The binder covered a largely nonpolar surface of a VOC family protein from Bacillus. That surface comprised one face of a helix, the loop that follows it, and a second, glycine-containing loop beside several strands.

Target sequence: MEIKRITRKEFESFPKFKNVEEAIKFFKEKYGDHFMEQGLGPFEEFELGKYYHHLLVLDKEGLKRMSEWMIKNNRLTFPEDSYSETKGMNESVQAIFIFENGRVQVSNLAEE

Starting binder, a 77-residue minibinder: GKKKISYKKFAKEFIDQLEEVKNSNLSKEEKLKEMQDIAQKAYEIADGNVEFVDEEPEDNEVQLKGLLVLVFPFLSR

The two are predicted to dock like this:
Amino acid sequence: MEIKRITRKEFESFPKFKNVEEAIKFFKEKYGDHFMEQGLGPFEEFELGKYYHHLLVLDKEGLKRMSEWMIKNNRLTFPEDSYSETKGMNESVQAIFIFENGRVQVSNLAEE
Amino acid sequence: GKKKISYKKFAKEFIDQLEEVKNSNLSKEEKLKEMQDIAQKAYEIADGNVEFVDEEPEDNEVQLKGLLVLVFPFLSR
């Protein structure tokens, strides 16, 4: 099942979170099984602090195909959209970064 | 200088480690933990004082994003 990419407007409507646990709870409640709590990290962002990487899975089948292509080709880079065999695969996920202070960033926000 | 690492070897070793965890008898939670550790270690290597040879050297960050996506399919099985 597919869901739409988080838009800038939707992102701007998110509440402020006190901590990581509140942010995780929000994403689990709002997006259900599309929110994948990866918990990768901590990573450091200069001046913003430490954060953890999670995923919003927009298209489960697309993500599976993208991962299989990367494994088959021994590639760690996302496939290019211009290649016919990989077209659209990078649209399958949206990264969610949750900072230790509860701040959230979302990759590749849709315009609307 | 920088430590020189073969991109092809680095990518293969990382993928092989993830596949070994995927094919193990670990619980789903244990597989997640192991894959997180593998991804974190690979990220720290690529973010360190390293130059990838035998590949275009420009975009370690793009390559690291690929690492983060690969964890999910192993967990969804």

The binder's first helix lay against the target's Ile71, Asn74 and Leu76, and its second followed the target's Gln38 to Phe43. Its third reached across both regions and onto the target helix carrying Leu63, Ser67 and Met70. All structures and effects on binding described here were computed, and none was measured. Each design was compared with its parent, the best design up to that point.

## Design 1: positions 14, 70 and 71

F14I/L70Y/V71N was disfavored by the calculation. In the parent, the binder's Phe14 lay on target Leu76, its Leu70 met target Ser67, Met70 and Ile71, and its Val71 grazed target Gln38. The variant had no reliable pose. Reshaping nonpolar contacts may have spoiled the fit, but no single replacement could be blamed.

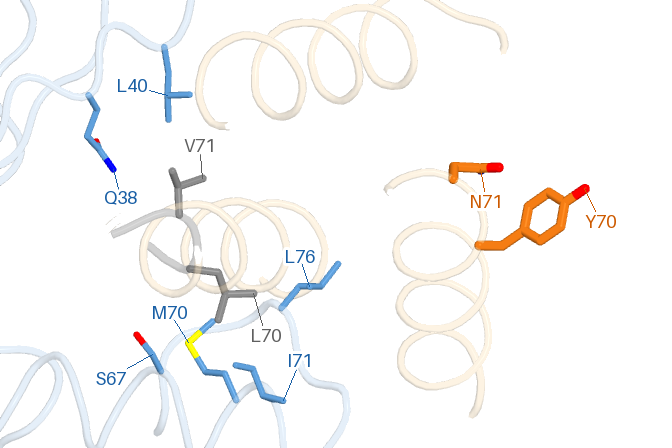
L70Y/V71N overlaid on the parent's pose near target Gln38, Met70 and Ile71, with old side chains gray, new ones orange and target residues blue. Here and below, any dashes link polar atoms that lie close in one sampled model; the text follows the consensus of the predictions, so the two can differ.

## Design 2: positions 15 and 32

The calculation disfavored I15K/L32Y. The binder's Ile15 had rested against target Ile71, Asn74 and Leu76, while its Leu32 had no consistent partner. A charge on that mostly nonpolar patch could be costly, although the variant's placement was too uncertain to show this, and the tyrosine may also have mattered.

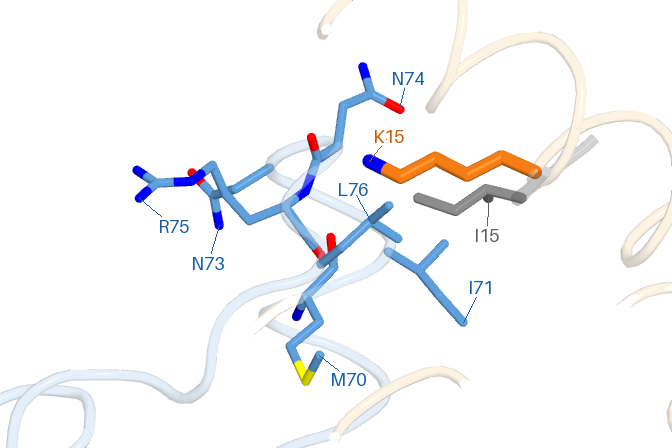
I15K overlaid on the parent's pose near target Ile71, Asn74 and Leu76.

## Design 3: positions 15 and 70

I15V/L70P was disfavored, and the model could not place it with confidence. Both original binder side chains had touched target Ile71. Valine shortens the reach from the first helix, while proline removes a backbone hydrogen-bond donor and could distort the third. Either might explain the result.

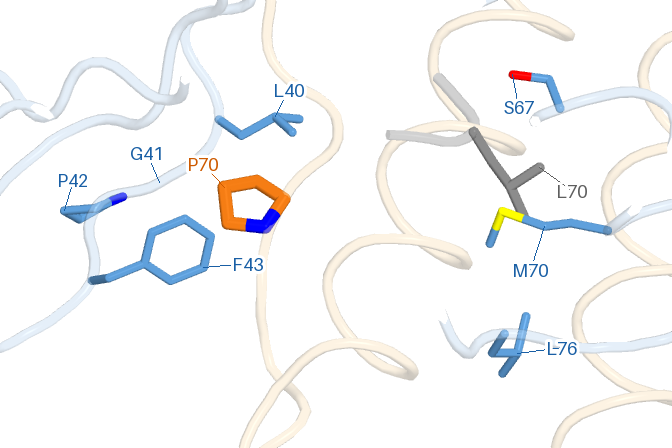
L70P overlaid on the parent's pose near target Ser67, Met70 and Leu76.

## Design 4: positions 11 and 36

A11V/Q36L was favored by the calculation and became the parent. The binder's Ala11 had touched only target Leu76, whereas valine also reached Asn74 and Arg75. Binder Leu36 kept the contact with target Leu40 but gave up glutamine's hydrogen bond to the Gln38 backbone.

Elsewhere, binder Glu55 formed a salt bridge with target Arg75, and binder Phe10 left target Leu76. Fuller nonpolar packing plausibly outweighed the lost contacts, though the two replacements shared the credit.

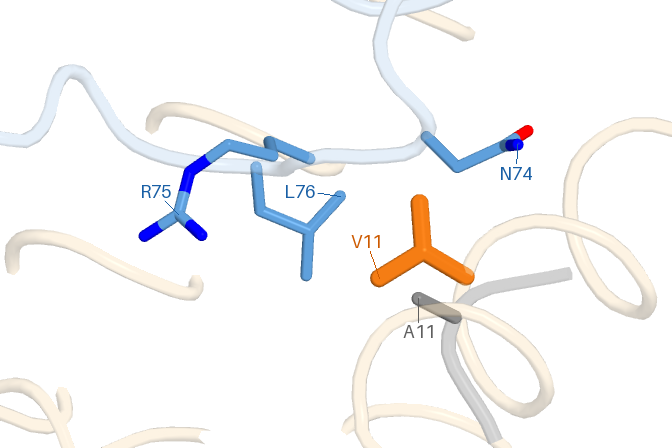
A11V beside target Asn74, Arg75 and Leu76.

## Design 5: positions 36 and 62

L36Q/V62L was disfavored. The restored binder glutamine hydrogen-bonded to the backbone of target Gly39 instead of lying on Leu40. At binder position 62, leucine only brushed target Leu76 and Thr77, where valine had sat against Thr77. The binder's Gln40 also lost its hold on target Pro42 and Phe43, so the new hydrogen bond apparently did not repay the wider losses.

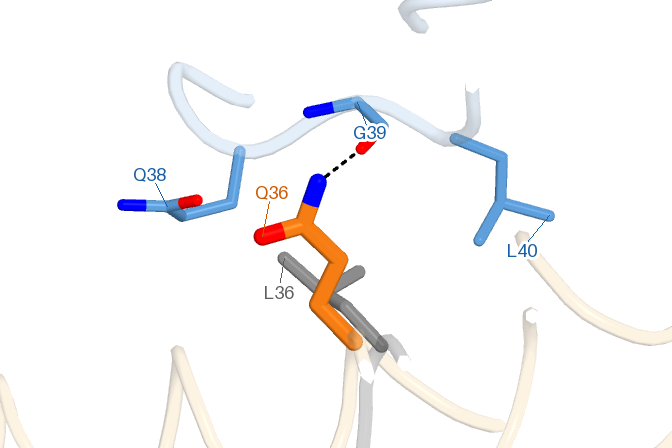
L36Q beside target Gln38, Gly39 and Leu40.

## Design 6: position 72

The calculation favored F72Y, which was carried forward. The binder's phenylalanine had contacted target Val57 and Leu63. Tyrosine kept only Leu63, while binder Leu64 gained target His53. The added hydroxyl offers polarity without sacrificing the ring, but it had no evident partner in this model, and the contacts did not clearly explain the gain.

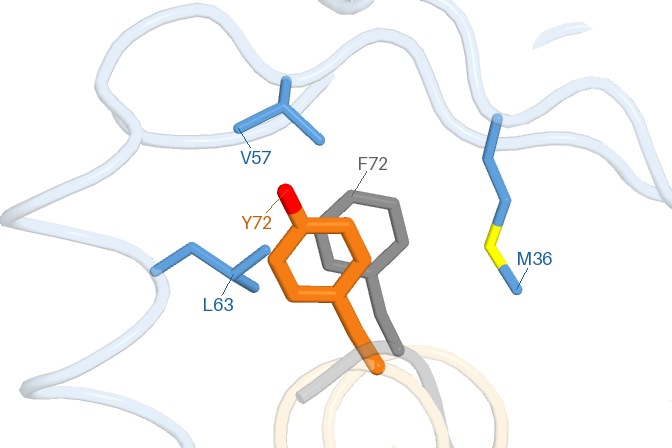
F72Y with target Met36, Val57 and Leu63.

## Design 7: positions 29, 62 and 73

E29S/V62E/P73E was favored and became the new parent. Binder position 29 had no lasting target contact before or after, and Glu62 only skimmed target Leu76 and Thr77, loosening valine's contact with Thr77. Binder Pro73 had simply rested on target Ser67, whereas glutamate hydrogen-bonded to it and also reached Leu63.

That bond, together with removing a proline from the third helix, offered a plausible explanation, although P73E was never tested alone.

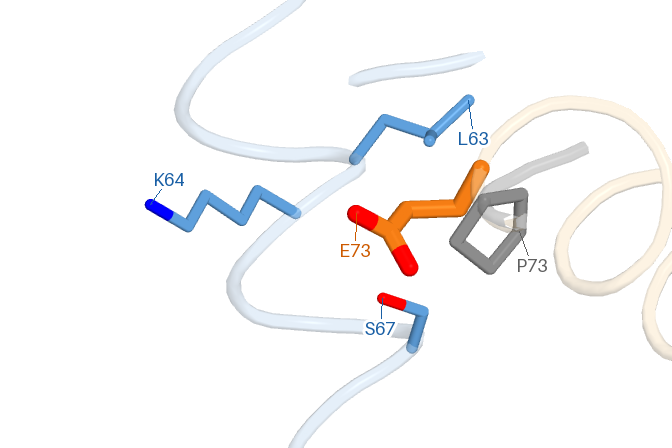
P73E beside target Leu63, Lys64 and Ser67.

## Design 8: positions 11 and 72

V11A/Y72K was strongly disfavored by the calculation. In the parent, binder Val11 covered target Asn74, Arg75 and Leu76. Binder Tyr72 now lay against target Met36, Val57 and Leu63 and hydrogen-bonded to the Asp33 backbone. No dependable pose emerged for the variant. Shrinking one side chain while swapping a ring for a charge probably weakened two separate anchors.

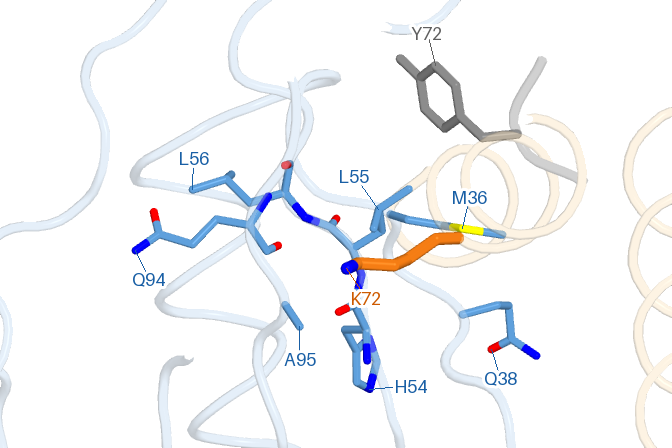
Y72K overlaid on the parent's pose near target Met36, Gln38 and Leu55.

## Design 9: position 11

V11Q was disfavored. The binder's glutamine still touched target Asn74 and Leu76 but no longer Arg75. Although binder Phe10 regained target Leu76, the second helix lost contacts with target Leu40, Pro42 and Phe43. Compact, nonpolar valine seemed to seat the binder better than a longer polar side chain.

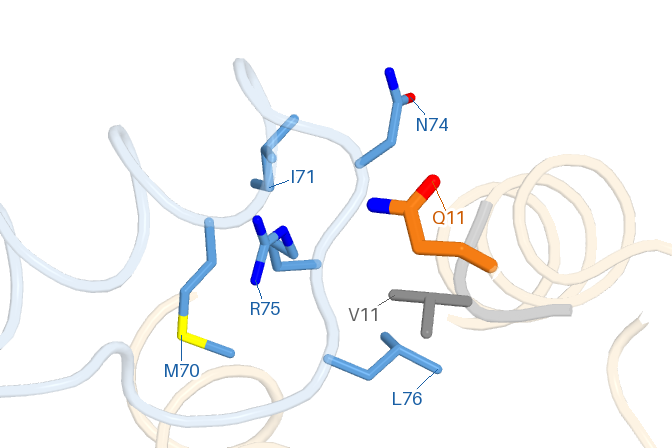
V11Q beside target Asn74, Arg75 and Leu76.

## Design 10: position 67

L67F made no appreciable difference to the calculation, and the parent was kept. Leucine and phenylalanine at this position in the binder's third helix both lay on target Leu76. The site appeared to accept a larger hydrophobic group without rewarding it.

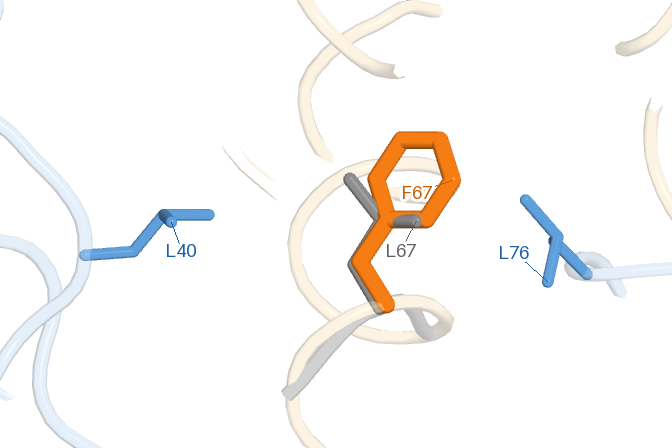
L67F beside target Leu40 and Leu76.

## Design 11: position 67

The calculation strongly disfavored L67E. The binder's leucine had pressed against target Leu76, and with glutamate there the complex could not be modelled reliably. Given that phenylalanine was tolerated, the likely problem was the cost of stripping water from a carboxylate beside a nonpolar partner.

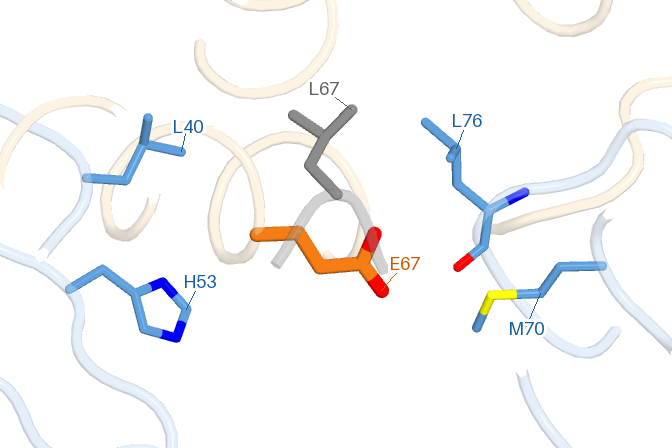
L67E overlaid on the parent's pose near target Leu40, Met70 and Leu76.

## Design 12: positions 7, 40 and 63

Y7W/Q40L/Q63Y was disfavored. Binder Trp7 touched target Leu76 but lacked tyrosine's hydrogen bond to its backbone. Binder Leu40 stayed against target Gly41 and Phe43 but could not make glutamine's bonds to the Gly41 and Pro42 backbone. Binder Tyr63 settled on target Leu76, which glutamine had only grazed. Taken together, the extra nonpolar contact seemed a poor exchange for those hydrogen bonds.

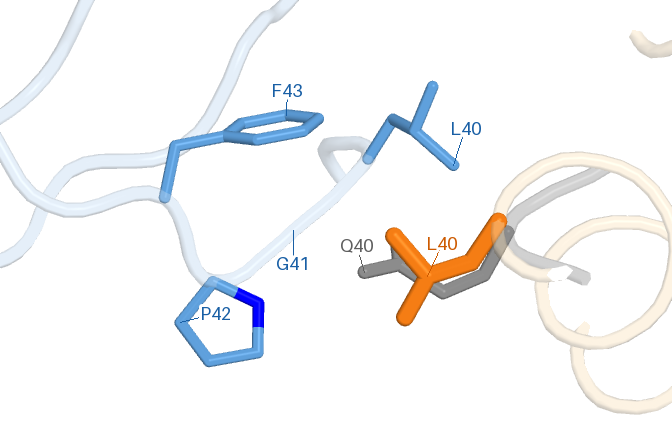
Q40L beside target Gly41, Pro42 and Phe43.

## Design 13: positions 8 and 15

K8L/I15H was disfavored by the calculation. Binder Leu8 removed a positive charge near target Arg75 and made a backbone hydrogen bond with Asn74, which lysine had leaned on. Binder His15 kept isoleucine's contact with target Ile71, added Asn74 and bonded to the Arg75 backbone. However, the second helix lost contacts with target Leu40, Pro42 and Phe43, suggesting that local gains came at the expense of the overall fit.

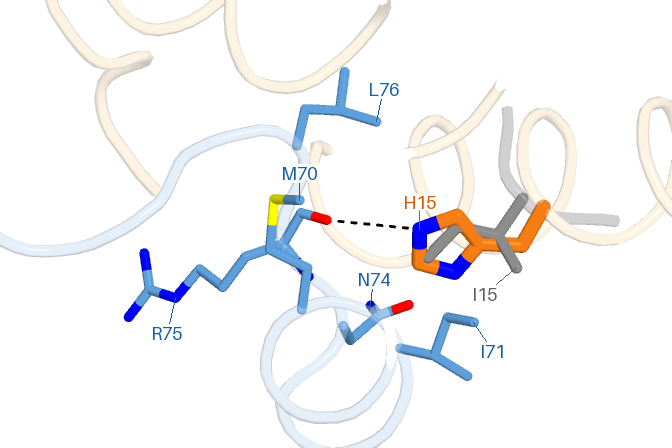
I15H beside target Ile71, Asn74 and Arg75.

## Design 14: position 63

With Q63M, the calculation was essentially unchanged, so the parent stood. The binder's methionine lay on target Leu76, where glutamine had only skirted Leu76 and Thr77. Binder Glu61 meanwhile lost its hydrogen bond to target Ser107, and binder Leu64 left target His53. These shifts may have cancelled out.

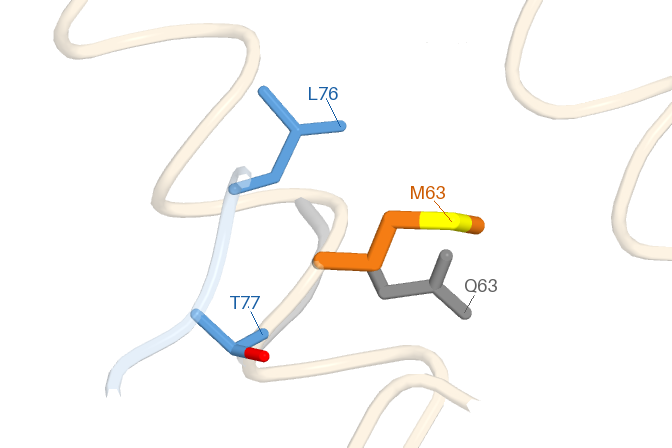
Q63M beside target Leu76 and Thr77.

## Design 15: position 55

E55R was neither favored nor disfavored, and was not kept. The glutamate, in a binder loop, had formed a salt bridge with target Arg75, while arginine found no regular partner. Even reversing the charge had little predicted effect, perhaps because water competes well for such a pair and a loop can move away.

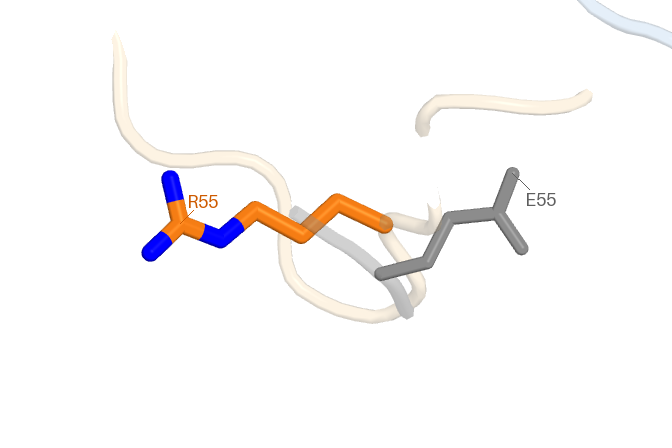
E55R, with the parent overlaid on the new pose and no target residue close enough to be drawn.

## Design 16: positions 58 and 66

The calculation disfavored E58K/G66A. Binder Lys58 lost glutamate's contact with target Thr77. Binder Ala66 pressed on target Met70 and Leu76, which glycine had scarcely touched, and binder Lys8 left target Asn74. Even a methyl group may crowd this close approach, although the charge reversal could equally have been responsible.

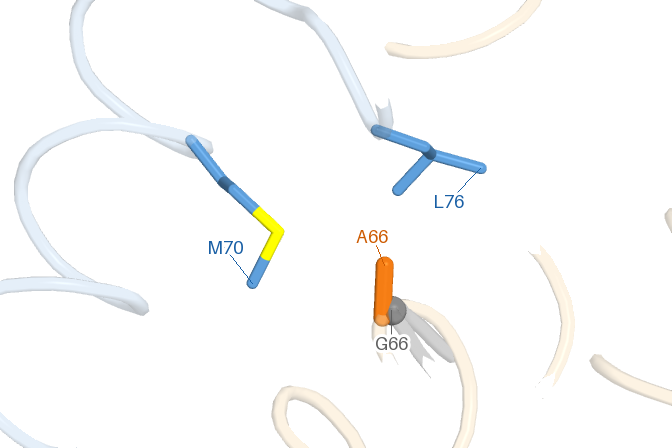
G66A beside target Met70 and Leu76.

## Design 17: position 74

F74R was disfavored. Both binder side chains contacted target Ile71, but a flexible, charged arginine probably covered it less effectively than an aromatic ring. Binder Val71 also lost target Met36, while binder Tyr7 gained target Arg75.

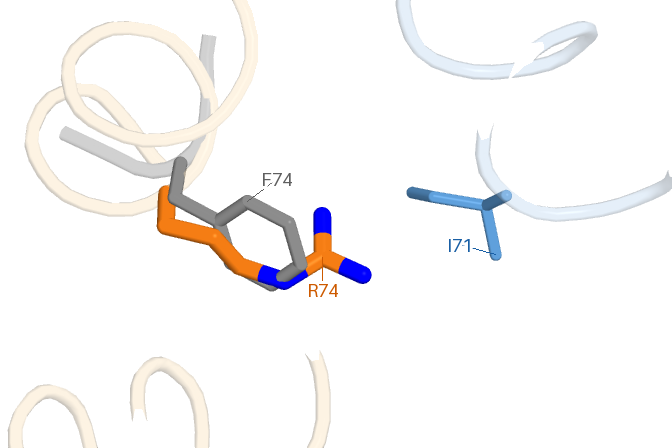
F74R beside target Ile71.

## Design 18: position 36

L36D was strongly disfavored by the calculation. In this parent, the binder's leucine rested on target Gln38, whereas aspartate made only glancing contact with Gly39, Leu40 and Gly41. Hydrogen bonds from binder Gln40 to target Pro42 and from binder Glu61 to target Ser107 disappeared. A short, charged side chain likely suited this loop poorly, consistent with the earlier designs in which leucine fared better than glutamine.

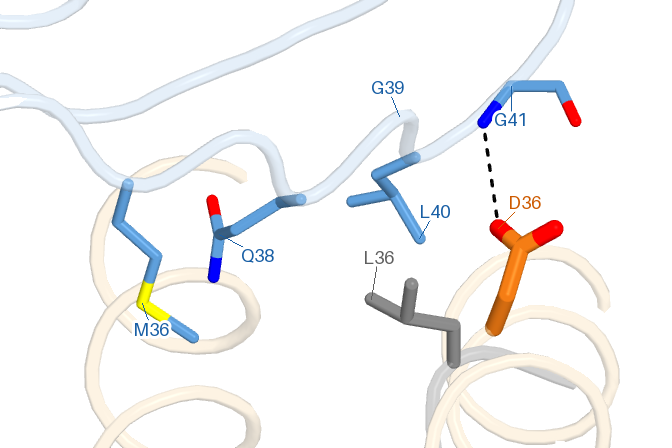
L36D beside target Gln38, Gly39, Leu40 and Gly41.

## Design 19: positions 12 and 64

K12Q/L64H came out about level with the parent and was not adopted. Binder Gln12 hydrogen-bonded to target Asn74, which lysine had merely touched. Binder His64 kept leucine's contact with target Phe43 but exchanged His53 for Leu40. The second helix lost contacts with target Leu40, Pro42 and Phe43, possibly offsetting the new bond.

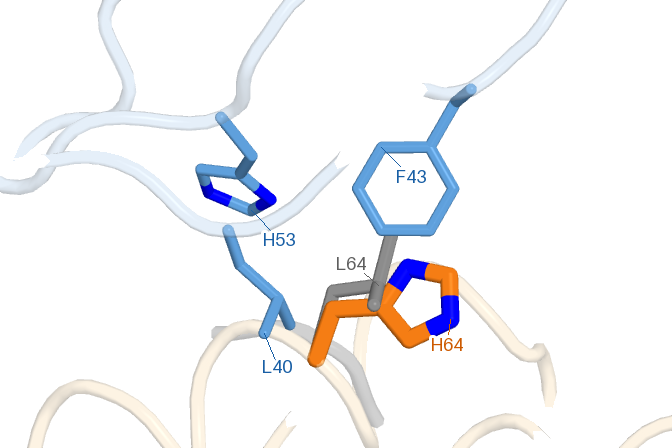
L64H beside target Leu40, Phe43 and His53.

## What the target asks of a binder

The best design overall was design 7, which carried A11V/E29S/Q36L/V62E/F72Y/P73E. The calculation strongly favored it over the starting binder, and its interface was predicted with confidence.

Final binder: GKKKISYKKFVKEFIDQLEEVKNSNLSKSEKLKEMLDIAQKAYEIADGNVEFVDEEPEDNEEQLKGLLVLVYEFLSR

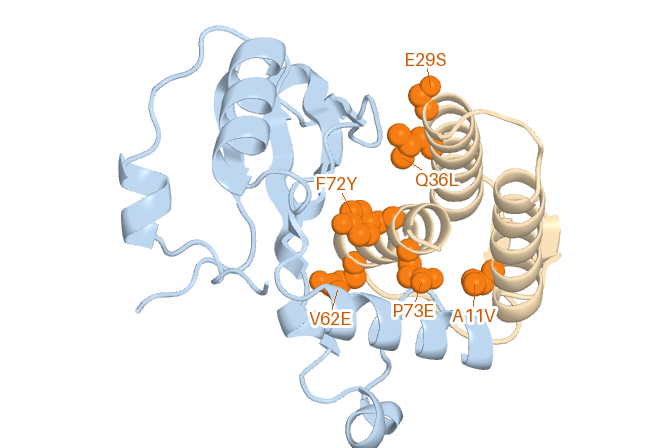
The whole final complex, with the target pale blue, the binder pale orange and side chains that differ from the start shown as orange spheres.

The predictions favored nonpolar cover for the target's Leu76 and Ile71. On the binder, that meant compact valine at 11, leucine or phenylalanine at 67, and phenylalanine at 74. Binder Phe14, Ile15 and Leu70 also served this patch, though they were only replaced in combinations. Across the interface, the calculation preferred leucine at binder position 36, against the target's Gln38 loop, and tyrosine at 72, near target Met36, Val57 and Leu63. The binder's Leu68 and Val69 made broad contacts but went untested.

The favored polar groups had specific partners: binder Tyr7 with the backbone of target Leu76, binder Gln40 with that of Gly41 and Pro42, and binder Glu73 with target Ser67. The evidence for each came from combined replacements, as did the case for keeping binder Gly66.

The clearest things to avoid were acidic side chains at binder positions 36 and 67, followed by arginine at 74 and glutamine at 11. Binder positions 55 and 63 tolerated the single replacements tried. An added contact did not by itself improve predicted binding, and several designs that gained one also loosened the second helix from the target's Leu40 to Phe43.